# Side-chain swaps in a nanobody designed against a DUF5753 domain protein

The target is a DUF5753 domain-containing protein from Thermomonosporaceae.

Target sequence: MLRIYSSQLIPALLQTPAYARALLFEGREPGIDAMVEARMARQQILTKESPADLWILLAETAMACLVGGRMVMREQLAKLLKVSELPNVMLRIVPNTAGANAGLDGPFKVIKVREGQVGYVEAPTGGRLVPEAAEVDGLLDRFDRIGAVALPVDSSRSLIKHLMEALT

Starting nanobody, numbered sequentially like the target: EVQLQASGGGLVQPGGSLRLSCAASGISLRELVMSWYRQAPGKQREVVATIDVAGLTNYQDSVEGRFTISRDMAKNTVYLQMNSLKPEDTAVYFCNAENLVRSGAYYWGQGTQVTVSS

Predicted starting complex, target first:
Amino acid sequence: MLRIYSSQLIPALLQTPAYARALLFEGREPGIDAMVEARMARQQILTKESPADLWILLAETAMACLVGGRMVMREQLAKLLKVSELPNVMLRIVPNTAGANAGLDGPFKVIKVREGQVGYVEAPTGGRLVPEAAEVDGLLDRFDRIGAVALPVDSSRSLIKHLMEALT
Amino acid sequence: EVQLQASGGGLVQPGGSLRLSCAASGISLRELVMSWYRQAPGKQREVVATIDVAGLTNYQDSVEGRFTISRDMAKNTVYLQMNSLKPEDTAVYFCNAENLVRSGAYYWGQGTQVTVSS
Repeated sequence: MLRIYSSQLIPALLQTPAYARALLFEGREPGIDAMVEARMARQQILTKESPADLWILLAETAMACLVGGRMVMREQLAKLLKVSELPNVMLRIVPNTAGANAGLDGPFKVIKVREGQVGYVEAPTGGRLVPEAAEVDGLLDRFDRIGAVALPVDSSRSLIKHLMEALT
Repeated sequence: EVQLQASGGGLVQPGGSLRLSCAASGISLRELVMSWYRQAPGKQREVVATIDVAGLTNYQDSVEGRFTISRDMAKNTVYLQMNSLKPEDTAVYFCNAENLVRSGAYYWGQGTQVTVSS
């Protein structure tokens, strides 16, 4: 089980190759193509036999930045719609109209591992692993509070489709 | 200054084993997704194994069951245990680190040669 709140970028598990390449900067450095391929290969956890469950809360603002330009972003939004149809994926959007909410403190993840649950808090100066159960419970609480202002699944898909059509 | 130093390559017979090491300095493995990549002559660099900050691993299909990625947080080092080596595993192996928070921040180590030949 993976819970992801993302506020500025499309989560790596949902990225297209073109979107991922644009994030890794322009250039012809050796290894960028391999890094993009590695990121795509990690997405197999969503579609393999016994796939991982993925619950995503995505801020509308993460879809506003034209990473790679209009066409790259349009294809990225199309992928979000496709992946959101998987039975193991829940994708809900936190709309701009939600105003002040618990997601404004920044993105985070909660990941189920062998020994329980582990949090990961993202920050501009670097991320931190959160192994303590009490602090992980705080992140789960925050995820639920953000979810309280997120659109339902069907409305979230409609918003993504609207944004995608605006990029034509 | 962040540096990744890979070592442990060499010449080995088919069916043999090697253990590669990648020591990180200037940054903690706690913040990084660590990967091993390889590049054979005339081919593109490809990912072999990845371990994320939570310890979850991913392997290329051709090496799954033969290679094991692991890390030692006290030594700030990631390892690749390579067993049952085949001639097609011959390549230069590189360690790579990606910052999980900044998807555009990454670091490459110098390559170490692995040659599997009788």

All structures and effects on binding described here are computed predictions, and none has been measured.

## Round 1: p.Leu56Val + p.Gly104Ala + p.Tyr106His

In the binder, CDR2 Leu56 grazes target Ile111 and Val113, and CDR3 Gly104 lies near target Leu23, Leu24 and Phe25. CDR3 Tyr106 rests against target Leu24, Glu29 and Met35 and hydrogen-bonds to Glu29.

The predicted consequence for complex formation is a loss, and the starting design stays. The variant cannot be placed reliably on the target. Histidine may cover less of the Leu24/Met35 surface, but any of the swaps could be responsible.

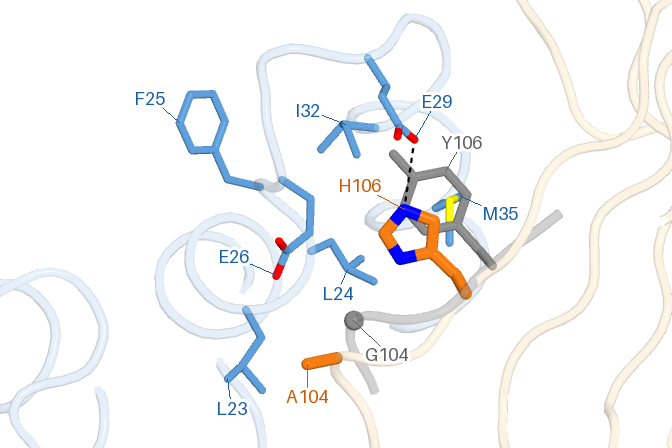
p.Tyr106His and p.Gly104Ala near target Leu24, Glu29 and Met35, with old side chains gray, new ones orange and target residues blue. These views use one predicted model apiece and draw its polar contacts as dashes; some don't hold up in repeat predictions, and the text doesn't count them.

## Round 2: p.Val33Gly + p.Arg102Ser + p.Gly104Asp

Binder Val33, in CDR1, lightly touches target Arg42. In CDR3, Arg102 brushes target Pro124, and Gly104 borders target Leu23 to Phe25.

For this variant, predicted affinity relative to the best design so far falls, and the swaps are dropped. No dependable binding geometry emerges. Aspartate beside a nonpolar patch is a plausible cost, as is the loss of valine's bulk.

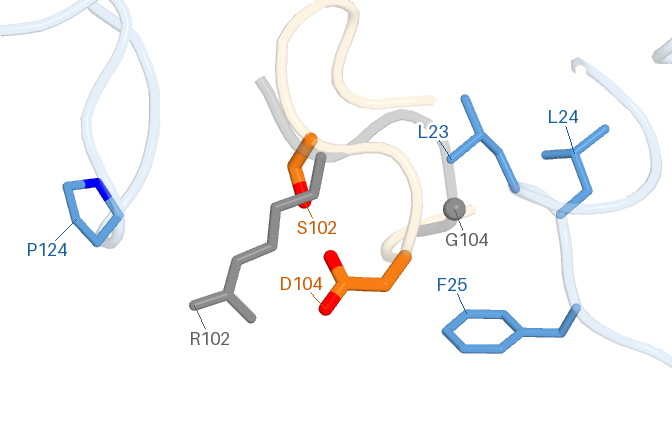
p.Arg102Ser and p.Gly104Asp, overlaid on the earlier pose, with target Leu23, Leu24, Phe25 and Pro124.

## Round 3: p.Val101Arg + p.Tyr106Phe

Binder Val101, in CDR3, contacts target Tyr120, Glu122 and Gly126. Binder Tyr106 lies on target Leu24 and Met35 and hydrogen-bonds to Glu29.

The pair is predicted to be strongly affinity-reducing and is discarded. The modelled docking is uncertain. Phenylalanine lacks tyrosine's hydrogen-bonding hydroxyl, while arginine may be too long and polar for the valine site.

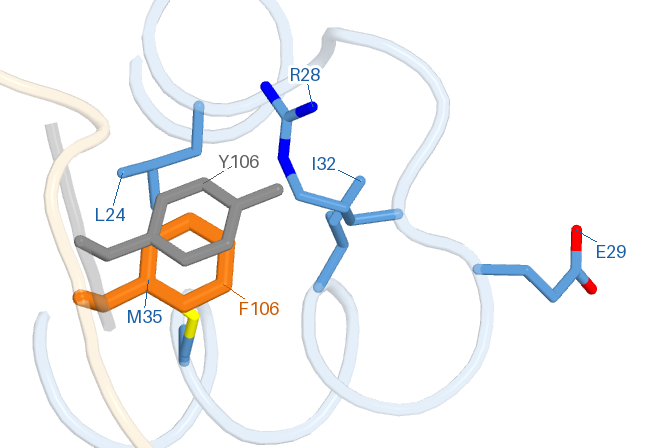
p.Tyr106Phe beside target Leu24, Glu29 and Met35.

## Round 4: p.Thr50Gln + p.Val101Leu

Binder Thr50, in CDR2, just reaches target Arg42, and binder Val101 sits against target Tyr120, Glu122 and Gly126.

The computed effect on complex formation is essentially nil, so the starting design remains. Gln50 leans on target Arg42 and hydrogen-bonds to it. Leu101 keeps Tyr120 and Glu122 but not Gly126, and binder Tyr37 loses target Ala38. Gains and losses may cancel, and position 101 appears to tolerate a larger aliphatic residue.

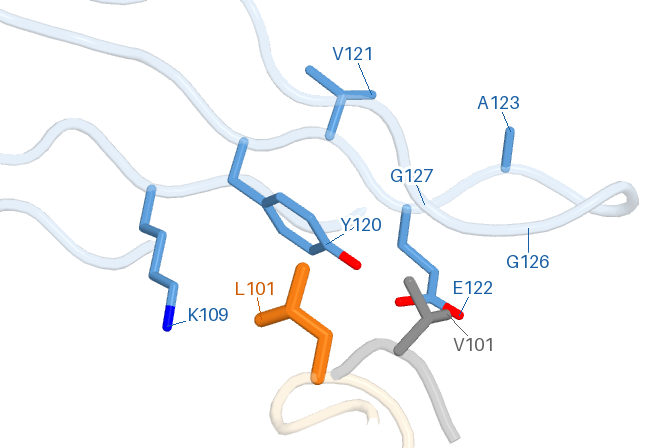
p.Val101Leu among target Tyr120, Glu122 and Gly126.

## Round 5: p.Ser103Tyr + p.Tyr106His

Binder Ser103, in CDR3, makes a hydrogen bond involving backbone with target Arg39. Binder Tyr106 engages target Leu24, Glu29 and Met35.

Predicted affinity stays about level with the best design so far, and neither swap is kept. The pose shifts, with Tyr103 meeting target Leu9 and His106 retaining only Met35. Binder residues 101 and 103 form main-chain hydrogen bonds with target Ala123, which may offset the lost bonds to Arg39 and Glu29. Histidine at 106 can therefore be accommodated in some settings.

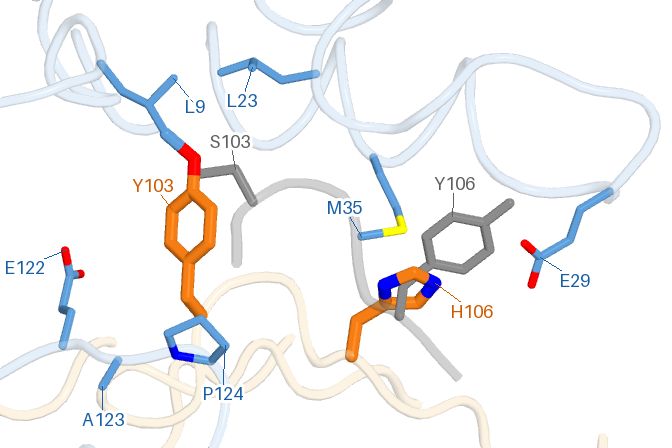
p.Tyr106His and p.Ser103Tyr with target Leu9, Glu29, Met35 and Ala123.

## Round 6: p.Arg30Leu + p.Asn58Phe

Binder Arg30, in CDR1, has only marginal contact with target Tyr120. Binder Asn58, in CDR2, skims Ala41 and Arg42 on a target helix.

The pair is predicted to be strongly affinity-enhancing, and the variant becomes the best design so far. In a shifted pose, Leu30 rests on target Leu129 and makes a backbone hydrogen bond with Tyr120, while Phe58 covers Arg42 and Ile45. Binder Glu31, Val33 and Val47 gain target Leu129, Arg42 and Glu37, respectively, although framework Tyr37 and Arg45 and CDR3 Val101 give up some packing.

Both swaps replace a weakly engaged polar residue with a hydrophobic one, probably burying more nonpolar surface, including the aliphatic stem of target Arg42. Their separate contributions are unresolved.

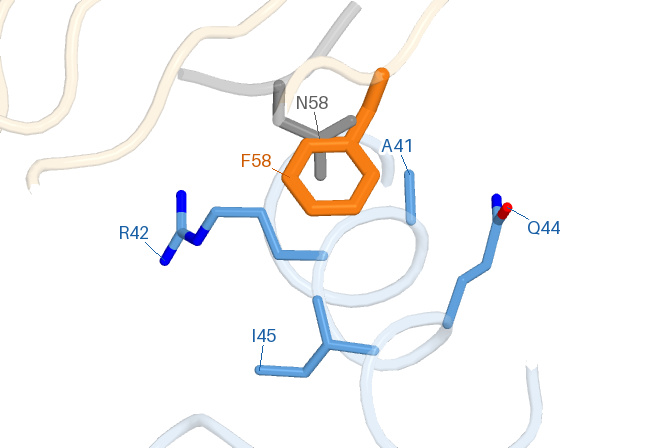
p.Asn58Phe beside target Ala41, Arg42, Gln44 and Ile45.

## Round 7: p.Leu32Val + p.Ala54Ile

Binder Leu32, in CDR1, has no persistent target contact. Binder Ala54, in CDR2, grazes target Lys112 and Val113.

The modelled consequence for complex formation is a loss, and the round 6 design stands. Val32 remains out of contact, and Ile54 only brushes target Ile111 and Val113. The pose moves, costing binder Leu30 its bond to Tyr120, Glu31 its contact with Leu129 and Val47 its contact with Glu37. In this setting, the added bulk may displace the binder without finding a surface of its own.

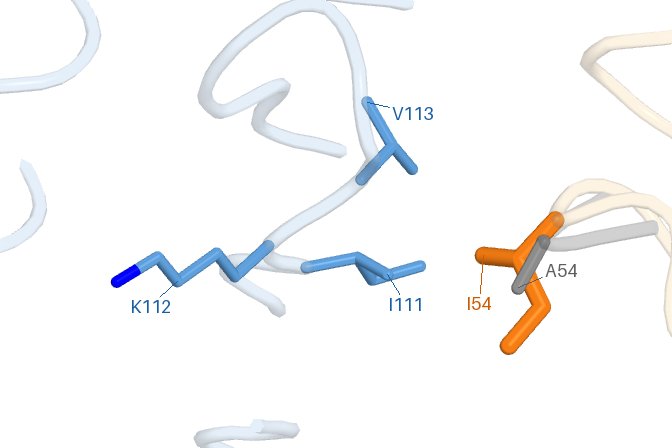
p.Ala54Ile near target Ile111, Lys112 and Val113.

## Round 8: p.Phe58Asn + p.Ser103Asp

Binder Phe58 covers target Arg42 and Ile45. In the current pose, binder Ser103 touches target Glu122 and shares a main-chain hydrogen bond with Ala123.

Predicted affinity falls sharply against the best design so far, and both swaps are rejected. Asn58 only skims the helix, while Asp103 contacts target Ala12 and Arg39 instead. Binder Thr50 loses its packing with Arg42, and Val101 and Tyr106 lose hydrogen bonds to Ala123 and Arg39. The result fits a role for the Phe58 ring, though repulsion between Asp103 and target Glu122 could also contribute.

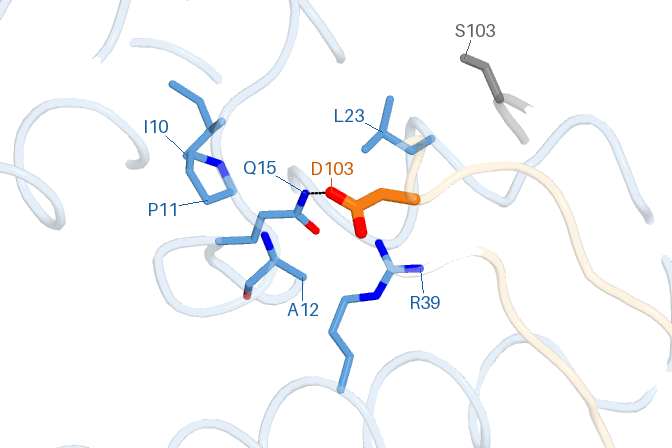
p.Ser103Asp, with the old binder overlaid on the new pose, near target Ala12 and Arg39.

## Round 9: p.Ala54Val + p.Phe58Trp + p.Tyr106Arg

Binder Ala54 borders target Lys112 and Val113, and Phe58 lies over Arg42 and Ile45. Binder Tyr106 contacts target Leu24, Glu29 and Met35, and now hydrogen-bonds to Arg39.

The prediction marks this set as strongly affinity-reducing, and it is not retained. No reliable complex is obtained. Tryptophan may be oversized, and Arg106 would bring positive charge near target Arg39, but neither explanation is tested alone.

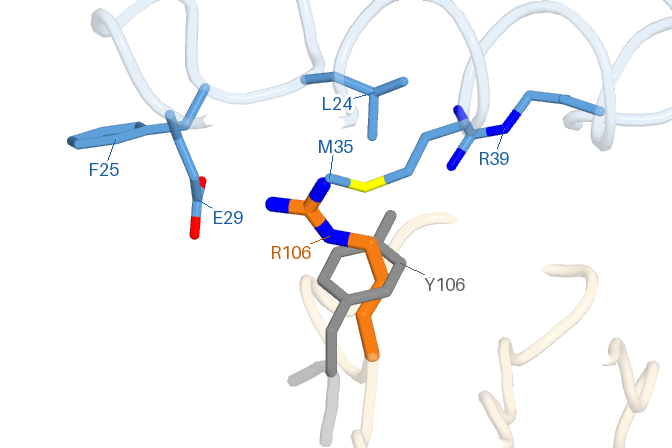
p.Tyr106Arg with target Leu24, Glu29, Met35 and Arg39.

## Round 10: p.Val53Met + p.Glu98Trp

Binder Val53, in CDR2, sits against target Ile111 and Tyr120. Binder Glu98, in CDR3, forms salt bridges with target Arg39 and Arg42.

The expected consequence for complex formation is a large loss, leaving the round 6 design in place. The variant has no well-defined position on the target. Tryptophan cannot balance the arginines' charge, which is a likely cause, although methionine may also fit poorly.

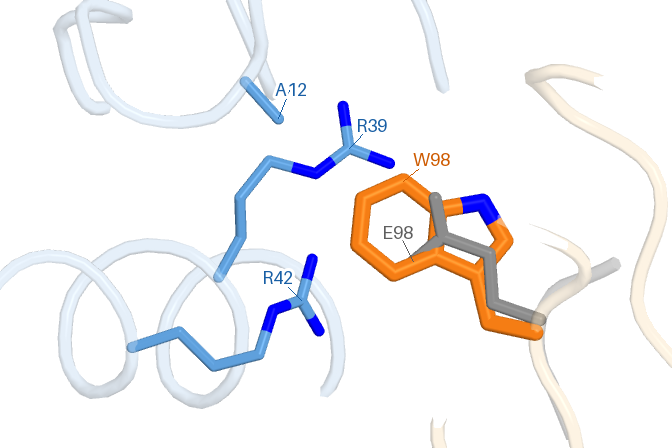
p.Glu98Trp, overlaid on the earlier pose, with target Ala12, Arg39 and Arg42.

## Round 11: p.Leu30Glu + p.Leu56Ile + p.Phe58Ser

Binder Leu30 engages target Tyr120 and Leu129. Binder Leu56 and Phe58 both contact target Ile45, and Phe58 also covers Arg42.

Computed affinity drops steeply relative to the best design so far, and the variant is set aside. In an altered pose, Glu30 still reaches Leu129 but loses the Tyr120 bond. Ile56 and Ser58 both leave Ile45, merely grazing Ile111 and Arg42, respectively. The round 6 gains at binder Glu31, Val33 and Val47 also disappear. Reduced hydrophobic coverage probably outweighs the new contacts made elsewhere.

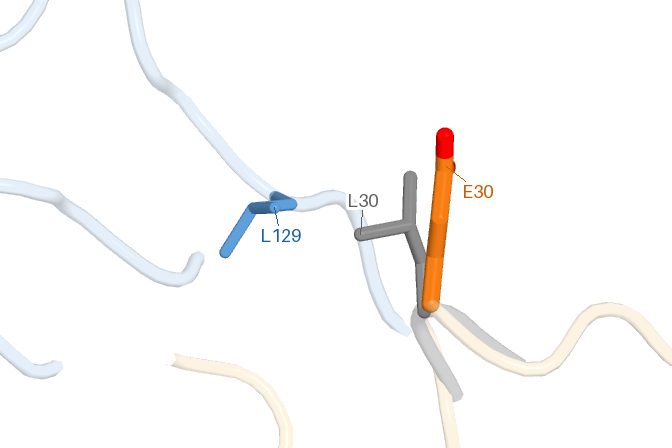
p.Leu30Glu, with the old binder overlaid on the new pose, beside target Leu129.

## Round 12: p.Glu98Arg + p.Ser103Leu + p.Tyr106Arg

Binder Glu98 pairs with target Arg39 and Arg42, and Ser103 engages Glu122 and Ala123. Binder Tyr106 spans target Leu24, Glu29 and Met35 and bonds to Arg39.

These swaps are modelled as strongly affinity-reducing and are dropped. The binder's placement is again uncertain. Removing the acid and adding arginines beside target Arg39 probably replaces attraction with repulsion.

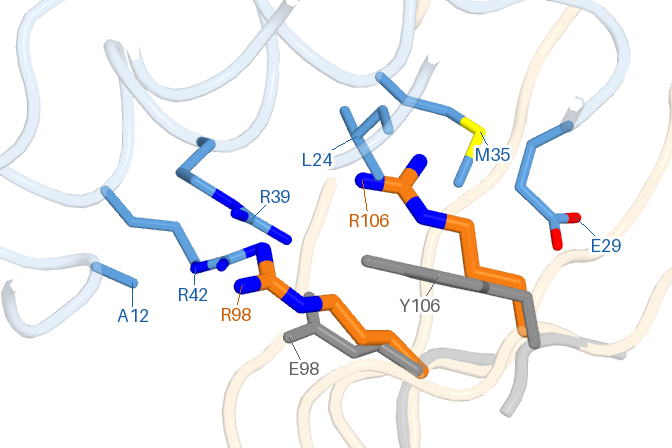
p.Tyr106Arg and p.Glu98Arg, overlaid on the earlier pose, with target Glu29, Met35, Arg39 and Arg42.

## Round 13: p.Leu32Val + p.Ser103Pro + p.Ala105Val

Binder Leu32 and CDR3 Ala105 make no lasting target contact. Binder Ser103 touches target Glu122 and bonds to the Ala123 main chain.

The predicted consequence for complex formation is a gain, and all three swaps are carried forward. Pro103 keeps Glu122 but loses the Ala123 bond, while neither valine steadily touches the target. Binder Val101 gains target Val121, Arg102 hydrogen-bonds to the Pro124 backbone, and Phe58 reaches Gln44. Proline may stiffen CDR3 in a suitable shape, though indirect effects of the valines remain possible.

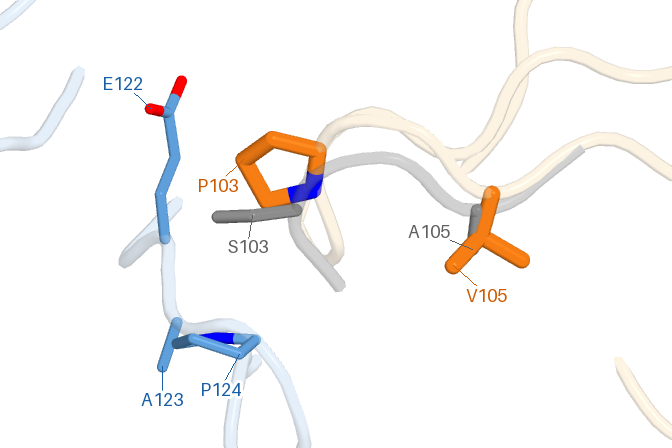
p.Ser103Pro and p.Ala105Val near target Glu122, Ala123 and Pro124.

## Round 14: p.Ala54Ile + p.Asn99Ser

Binder Ala54 lightly touches target Lys112 and Val113. Binder Asn99, in CDR3, has no consistent target contact.

Predicted affinity rises relative to the best design so far, and both swaps are kept. Ile54 settles against target Ile45, which binder Phe58 releases. Ser99 stays out of contact, but neighboring Leu100 gains a backbone hydrogen bond with target Lys109. The same isoleucine missed Ile45 in round 7, so its value probably depends on the surrounding residues, possibly including Ser99.

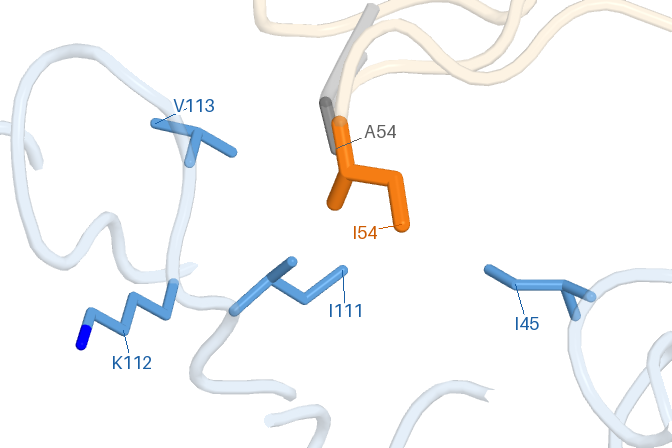
p.Ala54Ile with target Ile45, Ile111, Lys112 and Val113.

## Round 15: p.Glu31Tyr + p.Phe58Tyr

Binder Glu31, in CDR1, rests on target Leu129. Binder Phe58 now lies along target Ala41, Arg42, Gln44 and Lys48.

The pair is predicted to be strongly affinity-reducing and is not adopted. Tyr31 keeps Leu129, and Tyr58 keeps all its helix partners except Lys48. So small a change in contacts does not explain the size of the loss.

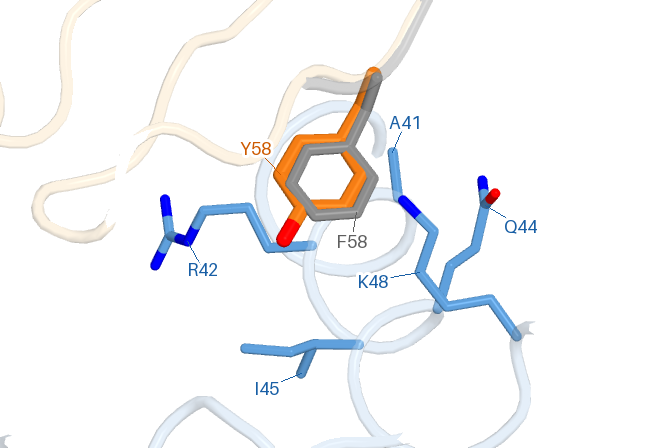
p.Phe58Tyr beside target Ala41, Arg42, Gln44, Ile45 and Lys48.

## The resulting design and the target's preferences

The best design overall comes from round 14 and carries p.Arg30Leu + p.Leu32Val + p.Ala54Ile + p.Asn58Phe + p.Asn99Ser + p.Ser103Pro + p.Ala105Val. Its interface is modelled with confidence, and it is predicted to bind far better than the starting nanobody.

Final sequence: EVQLQASGGGLVQPGGSLRLSCAASGISLLEVVMSWYRQAPGKQREVVATIDVIGLTFYQDSVEGRFTISRDMAKNTVYLQMNSLKPEDTAVYFCNAESLVRPGVYYWGQGTQVTVSS

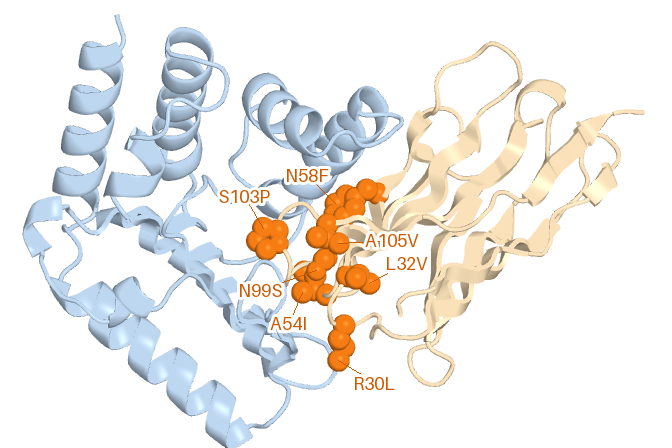
The whole final complex, with the target pale blue, the binder pale orange and side chains that differ from the start as orange spheres.

The predictions favor hydrophobic coverage of two target surfaces. On the helix from Ala41 to Lys48, binder position 58 suits phenylalanine, while aliphatic residues at 54 and 56 cover Ile45. On the strands, binder Leu30, Val53, Leu100 and Val101 cover target Leu129, Ile111 and Tyr120.

They also favor an acid at binder position 98, paired with target Arg39, and tyrosine at 106, whose ring meets Leu24 and Met35 while it hydrogen-bonds to Arg39. Proline at 103 accompanies a CDR3 that bonds to the target backbone at Ala123 and Pro124. Framework Tyr37, Val47 and Trp108 add packing around target Ala34 to Ala38.

The predictions argue against losing the acid at 98, placing positive charge near target Arg39, putting a charged residue at 30 or 101, and replacing Phe58 with either a small polar residue or a larger aromatic one. Because every round combines swaps, these preferences are inferences from combinations and may depend on the rest of the binder.